# Mutating a nanobody against an acyl-CoA thioesterase

The target was an acyl-CoA thioesterase from Alphaproteobacteria: MTALATSFETAFLHTQAVEEDDIDFMGHVNNLVYLRWAGEMAERHWQAVASDDLQAAGLWVVLRHEIDYLRELKRGEEVELRTWVDPVKGVRCPRHVDIRKAGADKPSARVLTTWTFIDAETHRPKRLPPEMKALFGM

The starting nanobody, numbered sequentially along its chain, was: QVQLQESGGGLVQPGGSLRLSCAASGDVVKIKLMGWYRQSPGKQRELVATITSSGFIDHVYSVKGRFTISRENAKNAWYLQMNSLKPEDTGVYYCHAVLSRSVHSWGQGTQVTVSS

Predicted starting complex, target first:
Amino acid sequence: MTALATSFETAFLHTQAVEEDDIDFMGHVNNLVYLRWAGEMAERHWQAVASDDLQAAGLWVVLRHEIDYLRELKRGEEVELRTWVDPVKGVRCPRHVDIRKAGADKPSARVLTTWTFIDAETHRPKRLPPEMKALFGM
Amino acid sequence: QVQLQESGGGLVQPGGSLRLSCAASGDVVKIKLMGWYRQSPGKQRELVATITSSGFIDHVYSVKGRFTISRENAKNAWYLQMNSLKPEDTGVYYCHAVLSRSVHSWGQGTQVTVSS
């Protein structure tokens, strides 16, 4: 079992094209699309690392999104999406997503989402089991 | 292809609660995301909450803390628990299943009316 990525340098990477449904009337990626991509990155990363048992045991709920809109992305561009996590703070699990044009040295957007893990049946906050703490490098 | 049936709507006073249900049949294992939407009179249908098949949940700001989306895999059912209801929550509530970017289904809707 591989741990979750914990830095930009070791981030979980996904590359995709800007699609027509992502584009506003100005030909640029819609601001809300960045948040959708960030959520999809959290899901991909979790699915790639967490066991089936761990994925069945709980649900991830968004508590807060923070996003910096830095540079536009345009029709036809390839996008690099990188995600990593910070150490868990109580029940709060911070996740970063860096979104940039492929090959760029500067981001188009930076997203910080605070997630919490809840029990799938009771929906109450769940104490992180030892195997889950290990995934966060703890 | 999936078929969706909502239930649980009704008339309730402000501050009250309702639990909506969405029963799914057909290719249910292919559902990647289930959402609840609502449509108030004279307005466009708007997203309320989503849950992915991998268990990632998001609620829109206006209902956060009051509404909770959930699922019961054994029954192929999804729920929207609505607490502290306000008159502005009045509308028709729809469940929406996404199987792929181009394949999705809507339920027929259930009416929720919040009034004194």
């Amino acid at each position: 079992m591989t741990a979750l990525a914990t830095s930009f340098e070791t981030a979980f990477l996904h590359t995709q094209a800007v699609e027509e449904d992502d584009i506003d009337f100005m030909g640029h990626v819609n601001n809300l699309v960045y948040l959708r991509w960030a959520g999809e990155m959290a899901e991909r990363h979790w699915q790639a690392v967490a066991s089936d048992d761990l994925q069945a045991a709980g649900l991830w709920v968004v508590l807060r999104h923070e996003i910096d809109y830095l540079r536009e992305l345009k029709r036809g561009e390839e996008v690099e999406l990188r995600t990593w996590v910070d150490p868990v703070k109580g029940v709060r699990c911070p996740r970063h997503v860096d979104i940039r044009k492929a090959g760029a040295d500067k981001p188009s957007a930076r997203v910080l989402t605070t997630w919490t893990f809840i029990d799938a049946e009771t929906h109450r906050p769940k104490r992180l089991p030892p195997e889950m703490k290990a995934l966060f490098g703890m | 292809q999936v078929q969706l049936q909502e239930s649980g709507g009704g008339l309730v006073q402000p501050g009250g609660s309702l639990r909506l249900s969405c029963a799914a049949s057909g290719d249910v294992v292919k559902i990647k995301l289930m959402g609840w939407y609502r449509q108030s009179p004279g307005k466009q249908r708007e997203l309320v909450a989503t849950i992915t098949s991998s268990g990632f949940i998001d609620h829109v700001y206006s209902v956060k803390g009051r509404f909770t989306i959930s699922r019961e895999n054994a029954k192929n059912a999804w729920y929207l628990q609505m607490n502290s209801l306000k008159p502005e929550d009045t509308g028709v509530y729809y469940c929406h299943a996404v199987l792929s970017r181009s394949v999705h289904s809507w339920g027929q809707g259930t009416q929720v009316t919040v009034s004194s």

All structures and binding outcomes here were predicted by computation, and none was measured.

## CDR2 and the surface around target Trp60

After Phe56 to Asn and Asp58 to Asn, both in CDR2, the binder was predicted to bind more loosely. Phe56 had nestled among target Ala42, Glu43, Trp46, Trp60 and Trp115, while Asp58 had touched target Val62. The design could not be placed reliably. A small polar amide probably suited that largely hydrophobic pocket poorly, though either mutation could have been responsible.

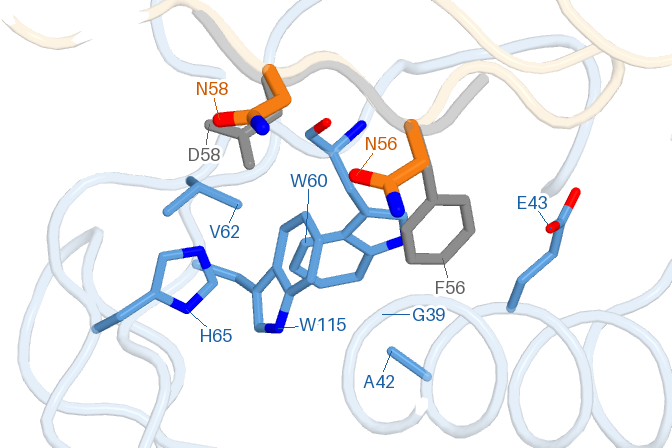
Phe56 to Asn and Asp58 to Asn on the starting pose, with old side chains gray, new ones orange and target residues, including Trp60 and Val62, blue. Here and below, any dashes link polar atoms that lie close in one sampled model; the discussion ignores those that don't recur across predictions.

With Ser54 to Tyr and Phe56 to Tyr, modelled binding was weaker than for the starting sequence, which remained the parent. Ser54, also in CDR2, had hydrogen-bonded to target Glu43 and touched Gln47. No dependable pose emerged, but a bulky ring at 54 or a buried hydroxyl at 56 could have been hard to accommodate.

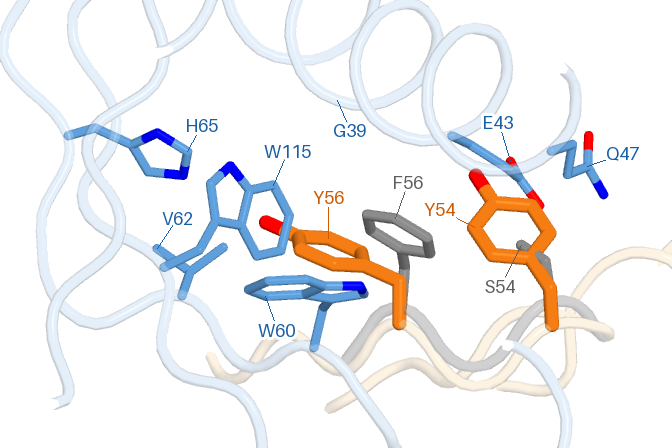
Ser54 to Tyr and Phe56 to Tyr, overlaid on the parent's pose near target Glu43, Gln47 and Trp60.

The computed binding call for Ile57 to Met in CDR2 and Arg101 to Lys in CDR3 was a loss. Ile57 had rested against target Leu59 and Val61 while its backbone paired with those of target Trp60 and Val62. Arg101 had touched target Glu19. The new placement was too uncertain to show which change mattered.

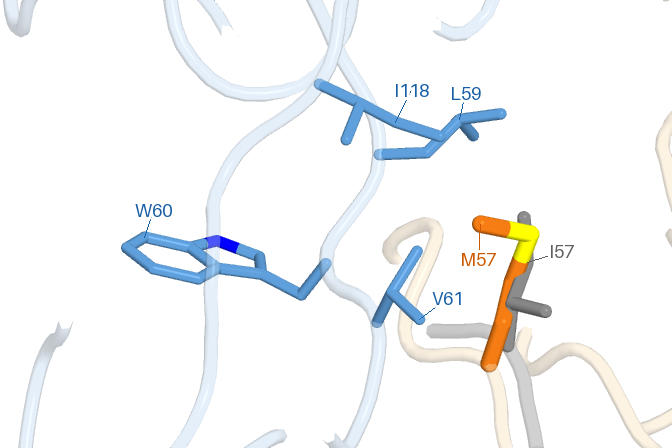
Ile57 to Met beside target Leu59, Trp60 and Val61.

After Phe56 to Leu alone, the binder was expected to bind tighter, and this design became the parent. Leucine kept the contacts with target Ala42, Trp46, Trp60 and Trp115, though not Glu43. Nearby, binder Ser53 gained hydrogen bonds to target Glu43 and Gln47, and binder Ser54 traded packing against target Glu43 for Gln55. A smaller but still hydrophobic side chain apparently let the loop settle more comfortably.

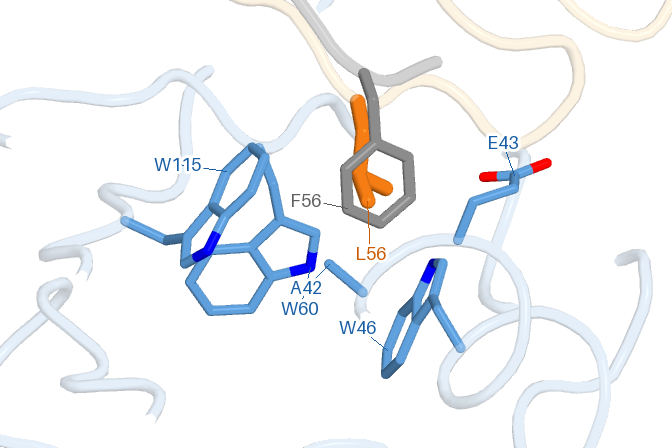
Phe56 to Leu among target Ala42, Glu43, Trp46, Trp60 and Trp115.

With Ile57 to Leu and, in CDR3, Val98 to Arg, predicted binding was far weaker than the parent's. Val98 had made no lasting contact, whereas Ile57 had lain along the target's strand. Leucine branches farther from the backbone and favors strands less, which might have disturbed the pairing, but there was no trustworthy pose to confirm this.

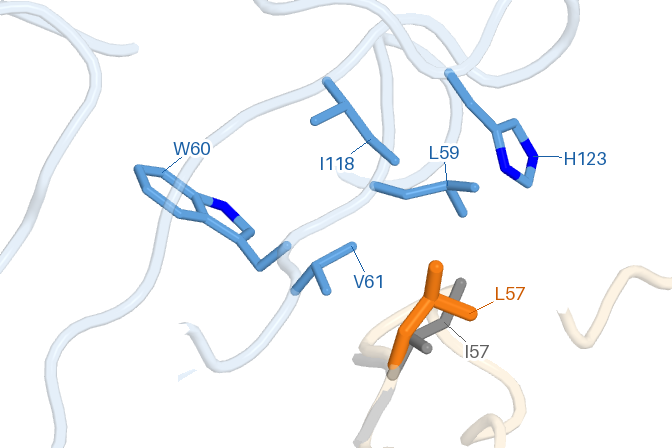
Ile57 to Leu, overlaid on the parent's pose near target Leu59, Val61 and Ile118.

## The loops facing target Glu43 and Glu19

The computed call for Leu33 to Phe in CDR1 and Ser54 to Gly was a large gain in binding, and both were carried forward. Leu33 had lacked a steady partner, but the phenyl ring reached target Glu40 and Glu43. Gly54 gave up serine's packing against target Gln47 and Gln55 and hydrogen-bonded through its backbone to Glu43 and Trp46. Adding bulk at one site and removing it at another plausibly improved the fit to this helix, although the two effects were not separated.

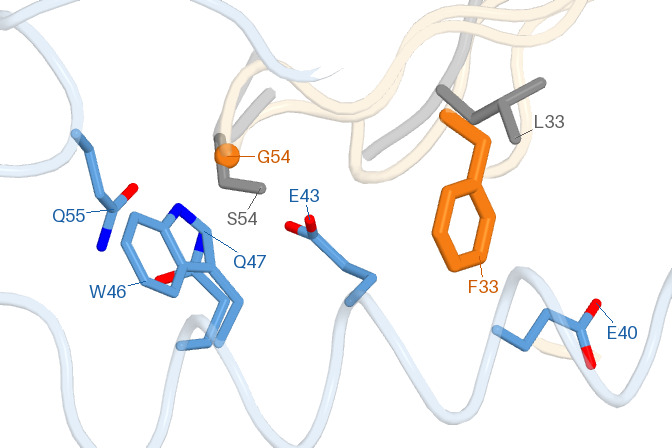
Leu33 to Phe and Ser54 to Gly with target Glu40, Glu43 and Trp46.

After Ile57 to Leu and Arg101 to Asn, the binder was predicted to bind far more loosely. In the parent, Arg101 had formed salt bridges with target Glu19 and Asp22, touched Gln16 and hydrogen-bonded to the Ala17 backbone. The design found no convincing placement. Losing the charge was one possible cause, but Leu57 had now appeared in two large losses.

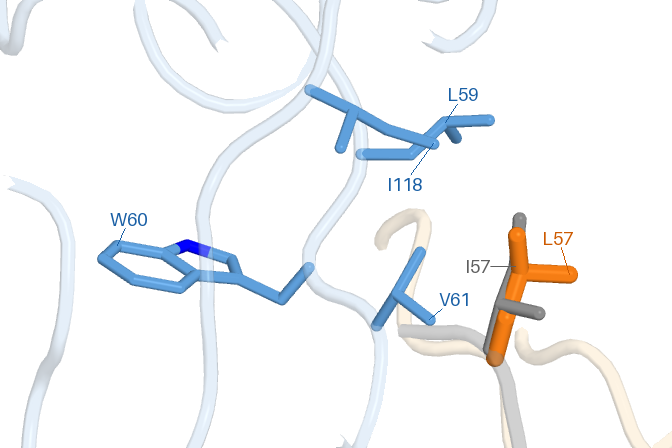
Ile57 to Leu beside target Leu59, Trp60 and Val61.

As for Ser53 to Glu with Leu56 to Val, both in CDR2, modelled binding was much weaker. The pose was unresolved, leaving only chemical inference. Glutamate put a negative charge where serine had hydrogen-bonded to target Glu43 and Gln47, inviting repulsion from the former, and valine may have been too short to fill the tryptophan-lined pocket.

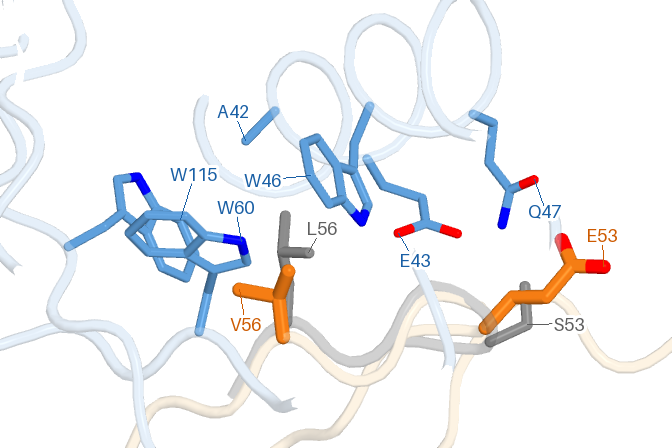
Ser53 to Glu and Leu56 to Val, overlaid on the parent's pose near target Glu43, Gln47 and Trp60.

The predicted result of Asp58 to Glu and Arg101 to Ile was a large loss of binding. The parent's Asp58 had touched target Val62 and His65 and hydrogen-bonded to the histidine. No reliable complex emerged. The longer glutamate may have overshot that partner, while isoleucine offered nothing polar to target Glu19 and Asp22.

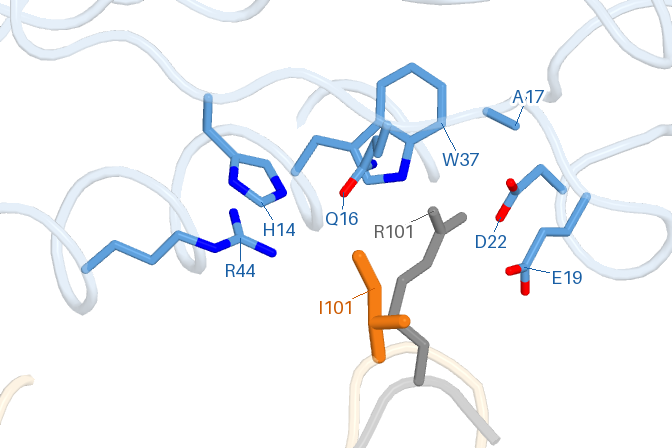
Arg101 to Ile, overlaid on the parent's pose near target Gln16, Glu19 and Asp22.

After Ser53 to Gly and Leu56 to Tyr, the binder was expected to bind much more loosely. Its position on the target was uncertain. Glycine removed the hydroxyl facing target Glu43 and Gln47, and tyrosine brought bulk and polarity to leucine's pocket. Both designs with Tyr56 had fared poorly, casting suspicion on it without isolating it.

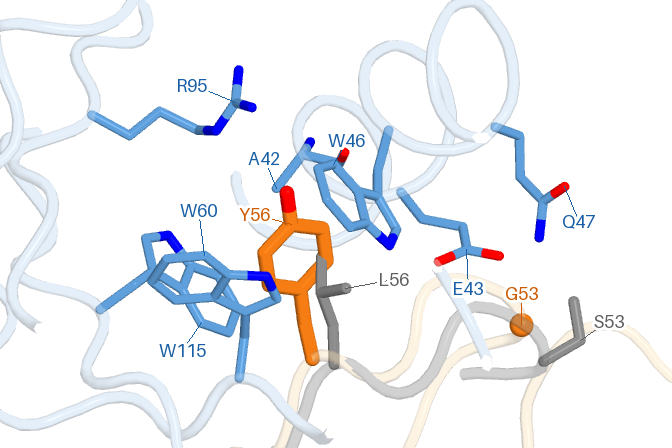
Ser53 to Gly and Leu56 to Tyr, overlaid on the parent's pose near target Glu43, Trp46 and Trp115.

## CDR3 and the charges around target Glu40

With Val98 to Arg and Arg101 to Asn, predicted binding was tighter, and this design became the parent. Where valine had made no steady contact, Arg98 formed a salt bridge with target Glu40, despite lying near the target's positive Arg36. Asn101 lost the old salt bridges but hydrogen-bonded to target Gln16, Glu19 and the Ala17 backbone. Binder His104 gained a hydrogen bond to target Asp21, while binder Ser53 lost its bond to target Gln47.

Each mutation had earlier accompanied Ile57 to Leu in a large loss. Their success together pointed to Leu57 as the likely cause, and showed how a harmful partner could mask an acceptable mutation.

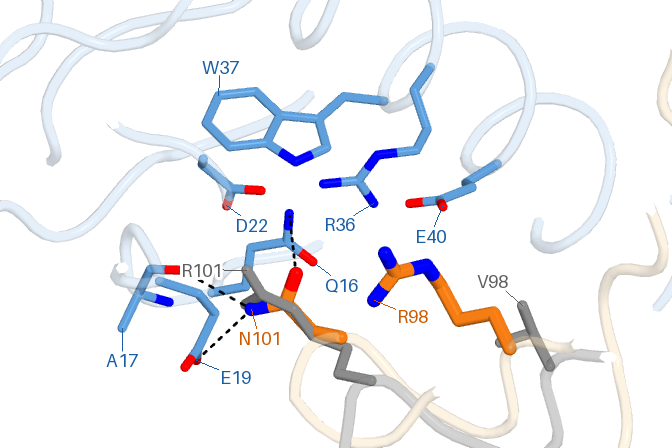
Val98 to Arg and Arg101 to Asn with target Gln16, Glu19, Arg36 and Glu40.

The computed binding call for Arg98 to Glu and Ser102 to Asn was a loss. Glu98 replaced the salt bridge to target Glu40 with a meeting of like charges. Ser102 had only grazed target Glu19, and Asn102 found no steady partner. Binder Asn101 lost contact with target Gln16, as did binder Leu56 with target Glu43, although binder Ser53 regained its bond to target Gln47. The charge reversal seemed the likelier cause.

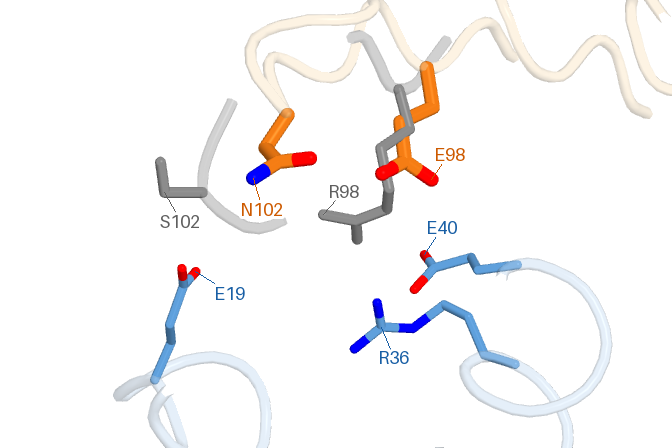
Arg98 to Glu and Ser102 to Asn with target Glu19, Arg36 and Glu40.

## The CDR2 turn and strand

After Ser53 to Asn, the binder was predicted to bind about as before, so the parent was kept. Both residues only brushed target Glu43, Gln47 and Gln55, suggesting that the position now contributed little and could accept another small, neutral polar side chain.

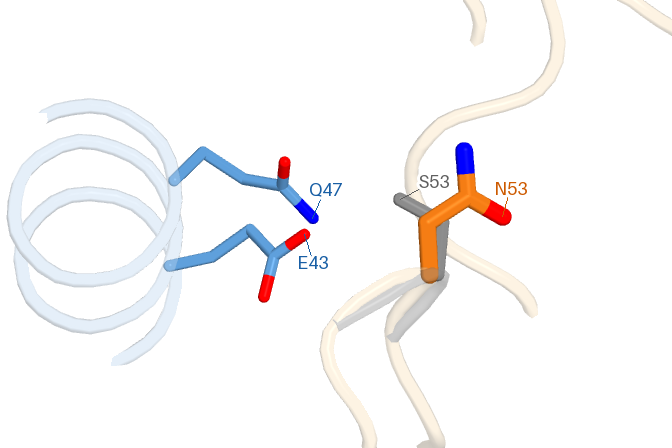
Ser53 to Asn beside target Glu43 and Gln47.

With Asp58 to Val alone, modelled binding was far weaker. Valine could not replace aspartate's hydrogen bond to target His65, and the design had no credible pose. Since Asn58 and Glu58 had also appeared in weaker designs, both the charge and the short reach of aspartate probably mattered.

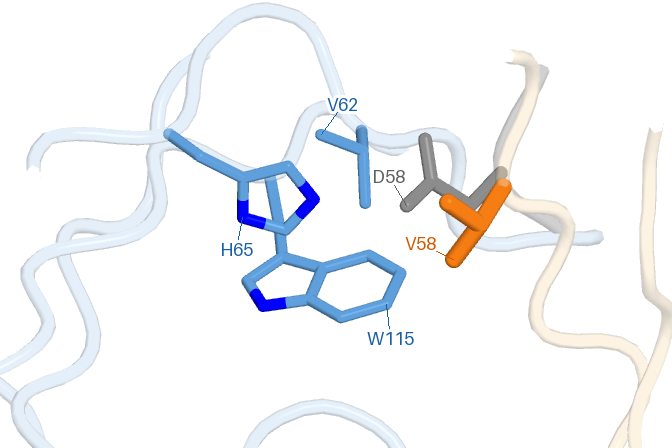
Asp58 to Val, overlaid on the parent's pose near target Val62, His65 and Trp115.

The predicted result of Gly55 to Pro and Ile57 to Val was a large loss of binding. Both positions kept their backbone hydrogen bonds, Val57 still touched target Leu59 and Val61, and Pro55 added a contact with target Gln55. Yet the pose shifted. Binder Leu47 and Val60 met target Leu32, while binder Thr52 and Gly54 lost their hold on target Glu43. Proline's rigid ring may have distorted the turn, though valine could also have contributed.

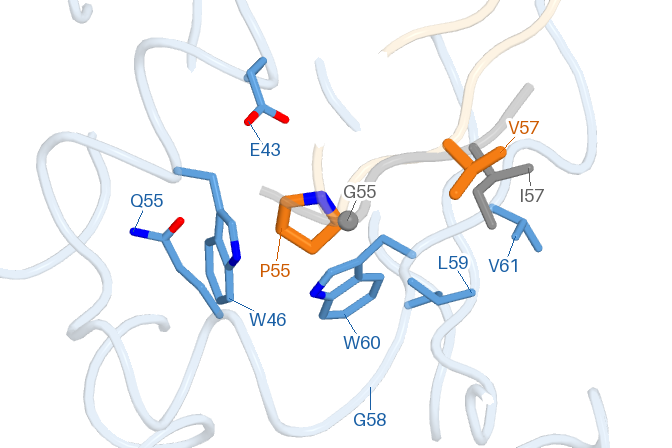
Gly55 to Pro and Ile57 to Val with target Glu43, Gln55, Leu59 and Trp60.

After Ser53 to Asp and Asp58 to Tyr, the binder was expected to bind far more loosely. It could not be placed with confidence, but the mutations repeated two suspected liabilities: an acid near target Glu43, and removal of the aspartate that had bonded to target His65.

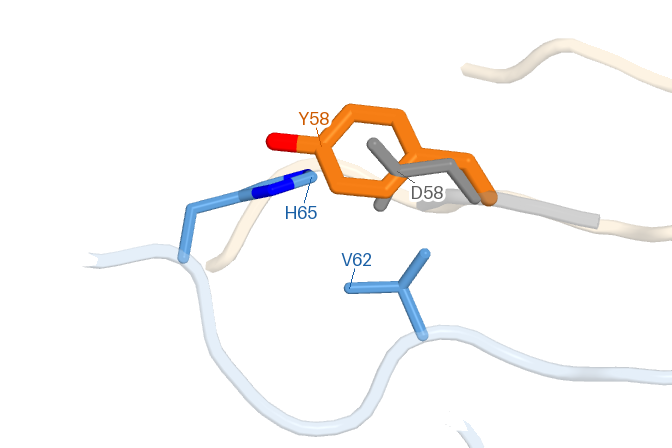
Asp58 to Tyr, overlaid on the parent's pose near target Val62 and His65.

## The interface as a whole

The best design carried Leu33 to Phe, Ser54 to Gly, Phe56 to Leu, Val98 to Arg and Arg101 to Asn. Its interface was modelled with confidence, and its predicted binding was far better than at the start.

Its sequence was: QVQLQESGGGLVQPGGSLRLSCAASGDVVKIKFMGWYRQSPGKQRELVATITSGGLIDHVYSVKGRFTISRENAKNAWYLQMNSLKPEDTGVYYCHARLSNSVHSWGQGTQVTVSS

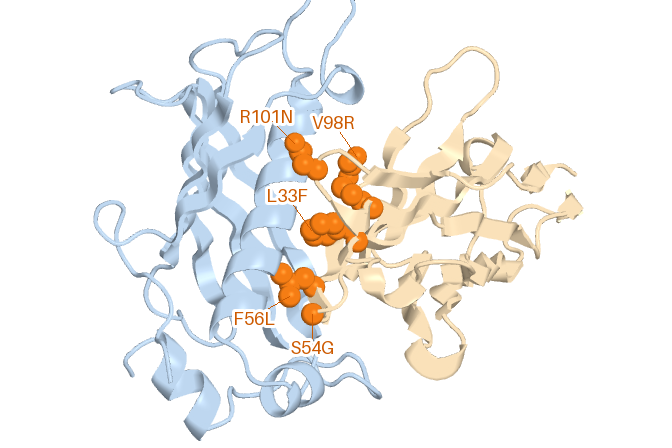
The final complex, with the target pale blue, the binder pale orange and side chains that differ from the start as orange spheres.

The predictions favored an interface built on CDR2, with the backbones of binder Gly55 and Ile57 paired to target Trp60 and Val62, and framework Lys64 bonding to the same strand. They preferred a medium hydrophobic leucine at 56, isoleucine at 57 and a short acid at 58 facing target His65. Around target Glu43, they favored the binder's aromatic Phe33, hydrogen-bonding Thr52 and compact Gly54. In CDR3, they favored a positive charge at 98 opposite target Glu40, with polar Asn101 and His104 supplying hydrogen bonds.

The computed losses argued against replacing binder Asp58 and, on the less certain evidence of paired mutations, against replacing Ile57, putting polar or undersized residues at 56, introducing proline at 55, or placing acids at 53 or 98 beside the target's glutamates.